# Side-chain changes in a minibinder against a hemerythrin-like protein

Target, a hemerythrin-like domain-containing protein from Thermoprotei (possibly a single domain of it): MEAILDLLAKDHVEFTKILSEIGKLSRGLNKKLLSPEQKFKAMKDIVFIIHKFSIFVGMLEKHRELEELTVFKMLEKKGFKNEAKKLRETHVLVANMLKDLEKEFSEFRERAKPLEETAAAILKMFMNIRDVFMKHMEREEKIFKKLK

Starting design, a 94-residue minibinder: DLYETFLKTIKRADKKLLKKLDKAEDEGIKARREAVKKYREEGKTAESKKELDRKIEEILEEVLEKQLKLADKAKKELAEELEEDREKARRAAQ

The two are predicted to dock like this:
């Protein structure tokens, strides 16, 4: 169990790094895009954001699977069923938020709406995902300490 | 250790794609510099300015399309590499 908790905590460090990288890429997405160079920079930043989210999703999928099969089951056996339920619910919430973000990425690829609208939507959705997931990781870190 | 193998594979794929995206951007920068040079050589007329603007937009779109294709390809390659990691672990457990 302690080795599994150490692996999961390492993941949280990596998630924080990736979300920080996405944050840096997303800082300019709420700006007006008046010139071709401004449009190009926003588009390039979105391509990098799409890539970083693909990495995040891949790592998150394996991370959640391990947590749900090990740590959350242990919480349930120890009588912390409500805590495990809340953690599982946050996993579902984040998955749904990521599905919505994937729709925005598809609209970007197809040029379905003005670039400024797509960029603003991506920024807003990223900020919401980051806020929810960072709080979720903080709750999990407290639980990891209790299980050690 | 399959889990840590997955993480290493993912990080390697990330670095590999970032390098390819940067290369595509560098090629676009060179192409845009050449377009500006041609505009200057043609006398900076209203006509040559319109052609420069058209060429710049064309180059930017080409770079974006190339980068999107690279990202899509990298996503498919990563999925294959993770499956290979899974297969190696399965065979080692037999």
């Amino acid at each position: 169990m302690e080795a599994i908790l150490d692996l999961l905590a390492k993941d949280h460090v990596e998630f924080t790094k990736i979300l920080s990288e996405i944050g840096k890429l997303s800082r300019g997405l709420n700006k007006k895009l008046l010139s071709p160079e401004q449009k190009f920079k926003a588009m390039k930043d979105i391509v990098f954001i799409i890539h970083k989210f693909s990495i995040f999703v891949g790592m998150l999928e394996k991370h959640r699977e391990l947590e749900e099969l090990t740590v959350f089951k242990m919480l349930e056996k120890k009588g912390f069923k409500n805590e495990a339920k809340k953690l599982r619910e946050t996993h579902v919430l984040v998955a749904n938020m990521l599905k919505d973000l994937e729709k925005e990425f598809s609209e970007f690829r197809e040029r379905a709406k003005p670039l400024e609208e797509t960029a603003a939507a991506i920024l807003k959705m990223f900020m919401n995902i980051r806020d929810v997931f960072m709080k979720h990781m903080e709750r999990e870190e407290k639980i990891f300490k209790k299980l050690k | 250790d399959l889990y840590e193998t997955f993480l290493k594979t993912i990080k390697r794929a990330d670095k590999k794609l970032l390098k390819k995206l940067d290369k595509a951007e560098d090629e676009g920068i060179k192409a845009r510099r050449e377009a500006v040079k041609k505009y200057r050589e043609e006398g900076k007329t209203a006509e040559s300015k319109k052609e420069l603007d058209r060429k710049i937009e064309e180059i930017l779109e080409e770079v974006l399309e190339k980068q999107l294709k690279l990202a899509d390809k990298a996503k498919k390659e990563l999925a294959e590499e993770l499956e290979e990691d899974r297969e190696k672990a399965r065979r080692a457990a037999q």

The binder began with two helices laid against a largely helical site. Helix 1 ran from target D11 and K62, past I55, H51 and F48, to K44. Helix 2 covered target P36, F40, M43, V47, F108 and R109.

Every structure and binding verdict here came from computation, not experiment. Each candidate was built on the working design, the best one so far, and compared with it. Substitutions always refer to the binder.

## The contacts with target D11 and V47

The first candidate, Y3R with D22N, was predicted to bind more strongly. Binder Y3 had hydrogen-bonded to target D11 and packed against L7, K62, H63 and L66. Arginine kept the L7 and L66 contacts and formed a salt bridge with D11, a natural partner for its positive charge. Binder position 22 only grazed target F48 before and after. The salt bridge was an appealing explanation, but the substitutions came together, and both entered the working design.

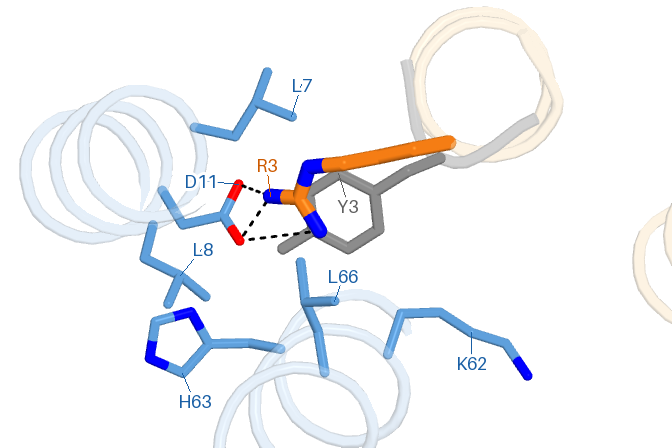
Y3R near target D11, K62, H63 and L66, with the old side chain gray, the new one orange and target residues blue. In every panel, a dashed line is a polar contact in that particular model; the text goes by what most predictions agree on, which may be fewer bonds.

L68A was predicted to lose a great deal of affinity. Binder L68, on helix 2, had rested against target V47 and F108, and with alanine no reliable bound arrangement emerged. A lone methyl group was presumably too short to cover that hydrophobic patch.

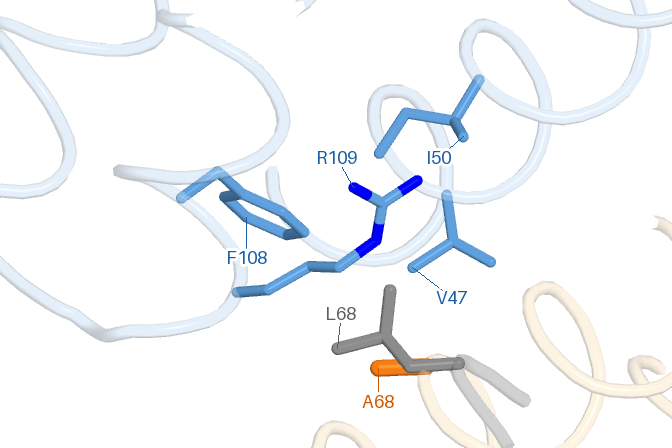
L68A beside target V47, I50, F108 and R109.

## Around target F40, K44 and R109

With I29N installed, the design was modelled as a far superior binder. Binder I29, on helix 1, had made no consistent contact, whereas asparagine packed against target F40. The binder also shifted: its L7 reached target E14 and its D14 reached F48, while its F6 left K62 and its K11 lost a salt bridge to E14. Binder D14 even approached the like-charged target E21. The gain may have reflected this whole repositioning more than the asparagine's own contact. I29N joined the working design.

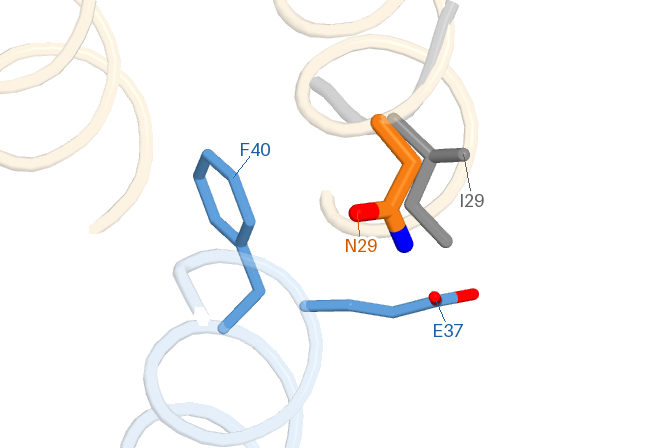
I29N near target E37 and F40, with the old binder laid onto the new pose.

For L21P with L60K, the computed verdict was strongly unfavorable. Binder L21 had packed on target K44, V47 and F48, and binder L60 on K39, F40 and M43. The candidate had no dependable docked structure. Proline tends to disrupt a helix, and lysine brought positive charge to a mostly greasy patch beside target K39, so either could have been responsible.

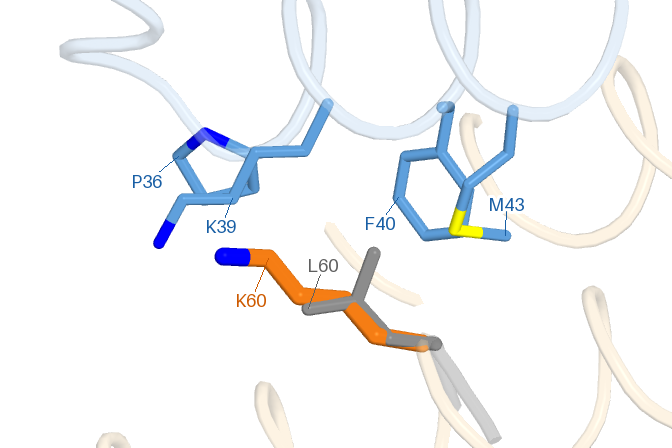
L60K near target P36, K39, F40 and M43, with the variant laid onto the earlier design's pose.

The D72S candidate was predicted to bind much less strongly. Binder D72, on helix 2, had formed a salt bridge with target R109, while the short, neutral serine found no lasting partner. Binder L21, V63 and L64 also lost contacts, suggesting that the charge pair helped seat the wider interface.

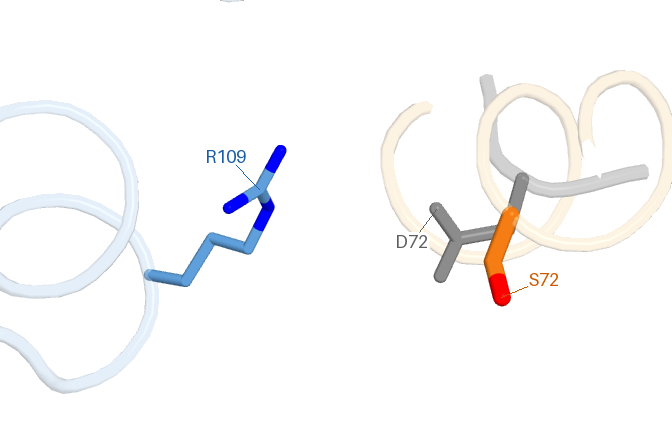
D72S with target R109.

N22W with E25L was expected to lose affinity heavily. Both helix 1 residues had engaged target K44, N22 through a hydrogen bond and E25 through a salt bridge, with E25 also touching F40. No convincing complex was found once both were hydrophobic. Depriving the lysine of its polar partners was a plausible cause, though the blame could not be divided.

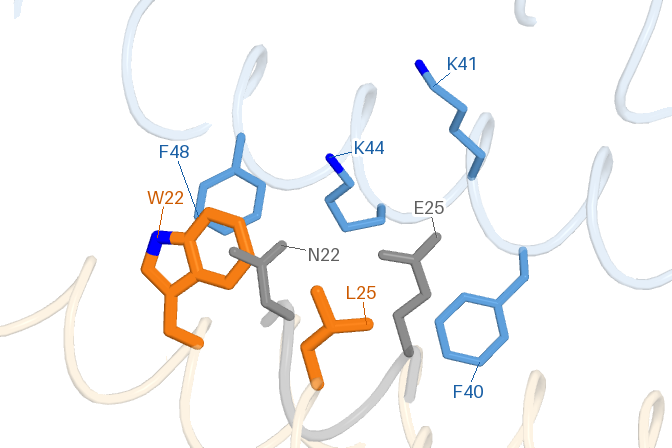
N22W and E25L near target F40, K41, K44 and F48.

## The central face and its helix 2 flank

With L17K in helix 1, the predicted result was a far inferior binder. The leucine had packed on target F48 and H51, but lysine retained only H51. The binder moved, and its D14 lost F48 too. A charged side chain apparently made a poor cover for that aromatic ring.

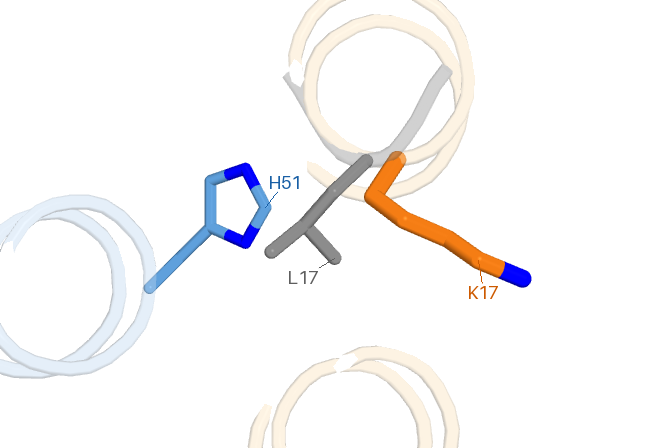
L17K beside target H51, with the old binder laid onto the new pose.

The prediction for I59V with D72N, both on helix 2, was strongly unfavorable. Valine still touched target F40, as isoleucine had, but asparagine lost the salt bridge to R109. Binder L60 and V63 also came away from target M43. Together with D72S, this suggested that position 72 needed its negative charge, since even an amide of similar shape failed to hold R109. A cost from I59V remained possible.

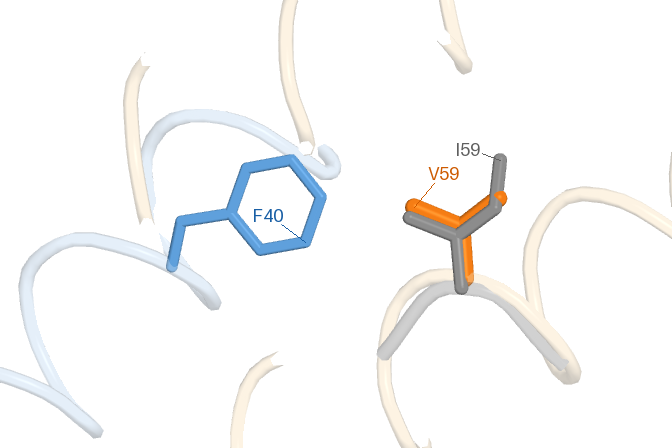
I59V against target F40.

The A71M candidate was computed to bind far more weakly. Binder A71, on helix 2, had only brushed target V47, whereas methionine packed on both V47 and I50. Elsewhere, binder R32 gained a salt bridge to target E37, but binder L7 lost E14 and binder D14 lost F48. The extra bulk may have disturbed the seating of helix 1, outweighing the added local packing.

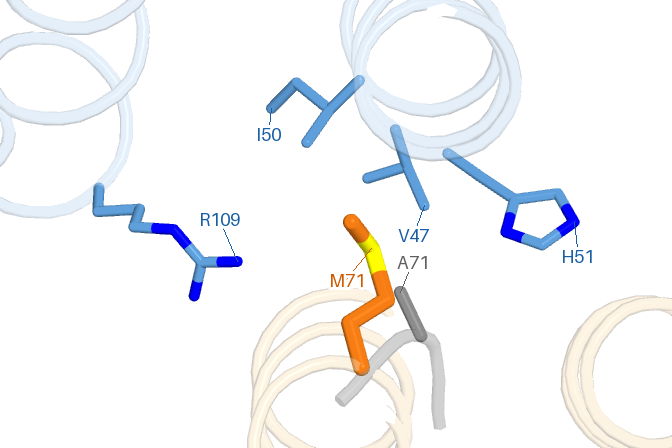
A71M among target V47, I50, H51 and R109.

L68W was predicted to give up much of the affinity. In the working design, binder L68 lay against target V47 and R109. Tryptophan kept R109 and reached I50 and F108, but lost V47. With both alanine and tryptophan faring badly, the position seemed to need a medium-sized side chain that fitted against V47.

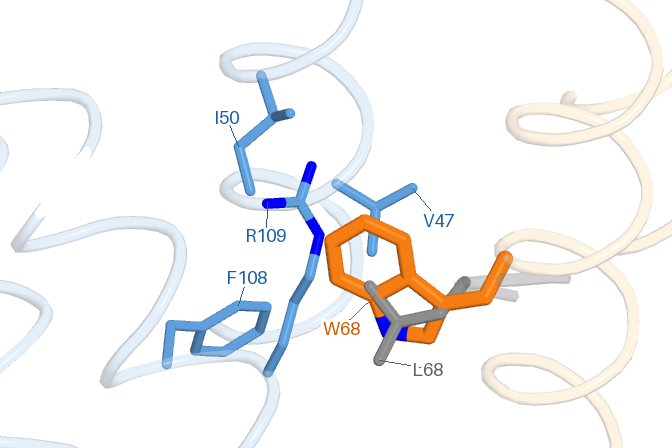
L68W among target V47, I50, F108 and R109.

With L18F and L64I installed, the design was modelled as a much poorer binder. Binder position 18 stayed on target F48. Binder L64 had touched target M43, F108 and R111, while isoleucine kept M43 and otherwise faced F40, K44 and V47 in a shifted complex. Either the larger ring or isoleucine's branch near the backbone could have upset the fit.

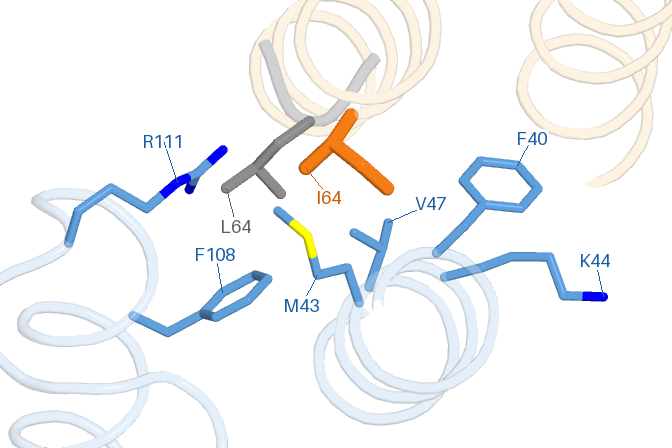
L64I with target F40, M43, K44, V47, F108 and R111.

L17E with L78E drew a strongly unfavorable prediction. Like lysine before it, glutamate at binder position 17 kept target H51 and lost F48, and the binder moved. On helix 2, L78 had packed on target I55, but its replacement merely skimmed S54. Neither charge seemed welcome at 17, although the separate cost of L78E was unknown.

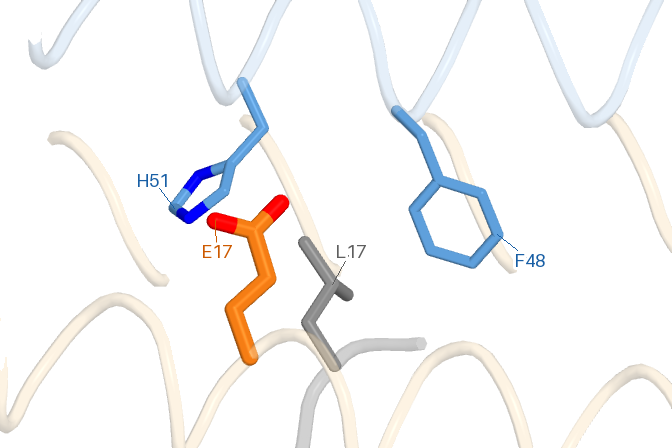
L17E near target F48 and H51.

## The ends of helix 1 and the target's R111 loop

The reversion R3Y was predicted to bind much less strongly. Tyrosine exchanged the salt bridge to target D11 for a hydrogen bond and recovered its packing on target L7, K62, H63 and L66. The binder shifted, losing the contacts from its L7 to target E14 and its D14 to F48. Since N22 remained, this isolated a preference for arginine in this background, perhaps because tyrosine drew helix 1 back toward its earlier placement.

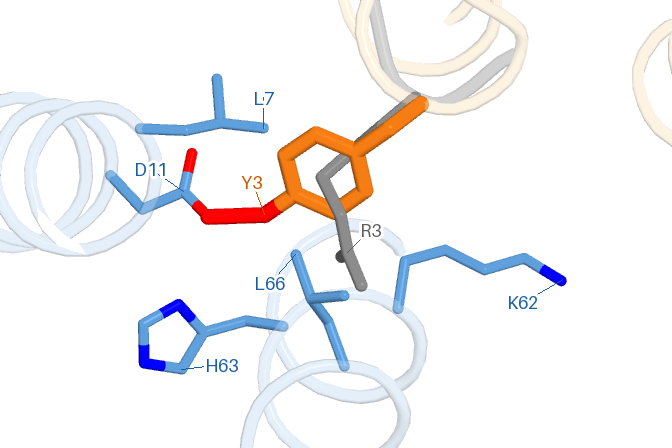
R3Y near target L7, D11, K62, H63 and L66, with the old binder laid onto the new pose.

R32Y was expected to gain affinity. Binder R32 had packed on target P36 and F40. Tyrosine lay on P36 and E37, and binder N29 picked up E37 as well. Aromatic rings often sit well against proline, which may explain the benefit. R32Y was carried into the working design.

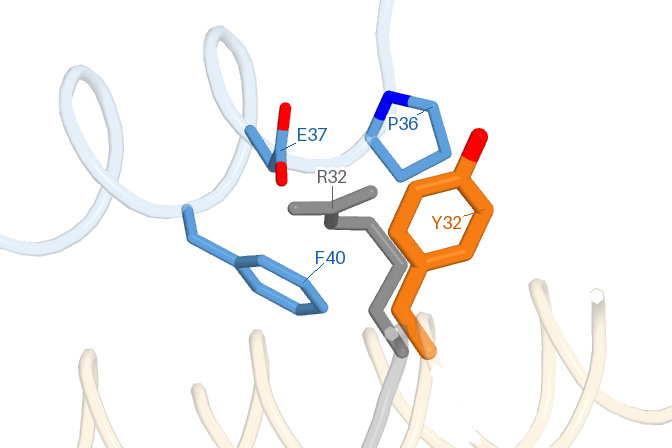
R32Y beside target P36, E37 and F40.

With I10K and N22F installed, the computed result was a far inferior binder. Binder I10 had packed on target I55, while lysine made no stable contact. Phenylalanine at 22 touched target K44 but could not replace the asparagine's hydrogen bond, and binder E25 lost its salt bridge to K44. Both hydrophobic packing and polar pairing suffered, so neither substitution could be singled out.

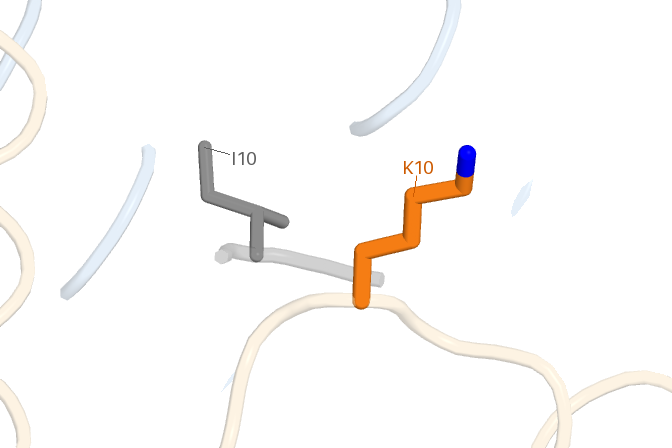
I10K, with the old binder laid onto the new pose and no target residue close enough to draw.

For L64Q, on helix 2, the prediction was about neutral. Glutamine preserved leucine's packing on target M43, F108 and R111, and added hydrogen bonds to R111 and the F108 backbone. These may only have repaid the cost of drawing an amide out of water. The working design kept L64.

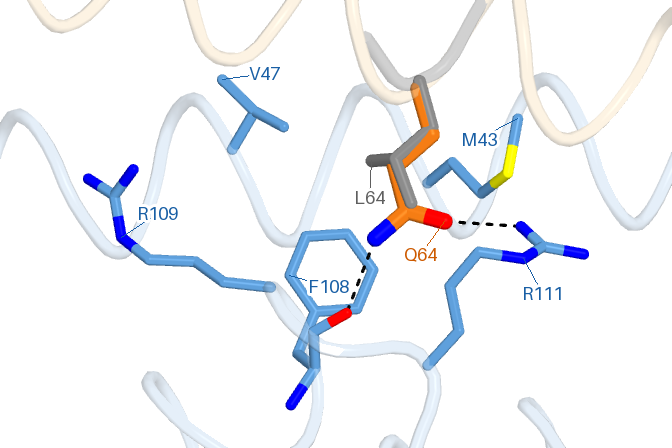
L64Q among target M43, V47, F108, R109 and R111.

## The complex and the target's preferences

The best design overall carried Y3R, D22N, I29N and R32Y: DLRETFLKTIKRADKKLLKKLNKAEDEGNKAYREAVKKYREEGKTAESKKELDRKIEEILEEVLEKQLKLADKAKKELAEELEEDREKARRAAQ

It was predicted to bind far better than the starting design, with a confidently modelled interface.

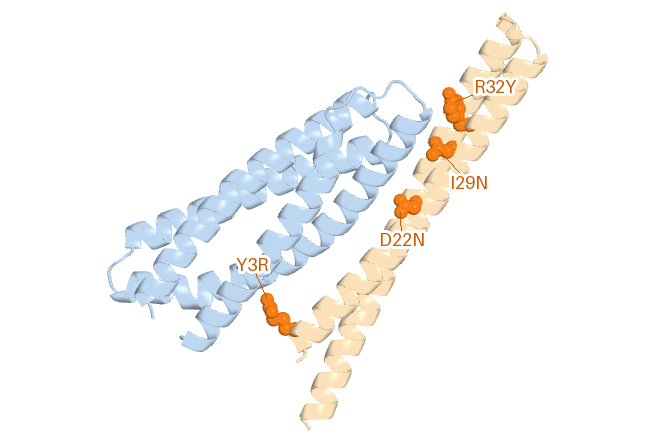
The whole final complex, target pale blue and binder pale orange, with side chains that differ from the start as orange spheres.

The predictions favored medium-sized hydrophobic side chains through the center, most clearly binder L17 on target F48 and H51, and binder L68 on V47. Binder I10 and L78 on target I55, L18 and L21 on F48, and L60 on F40 and M43 also looked worth keeping, though they were only changed in pairs. Position 64 accepted leucine or glutamine.

Around that core, the predictions favored acidic binder D72 opposite target R109 and, less cleanly, N22 and E25 opposite K44. They preferred binder N29 and Y32 by target P36, E37 and F40. Arginine beat tyrosine at binder position 3, although in the final model it lay against target K10 rather than pairing with D11.

The changes to avoid, by these predictions, were a charge at binder position 17, a much smaller or larger residue at 68, methionine's bulk at 71 and a neutral residue at 72. Candidates that broke the K44 pairing or put proline at 21 also fared badly, each with a second substitution present.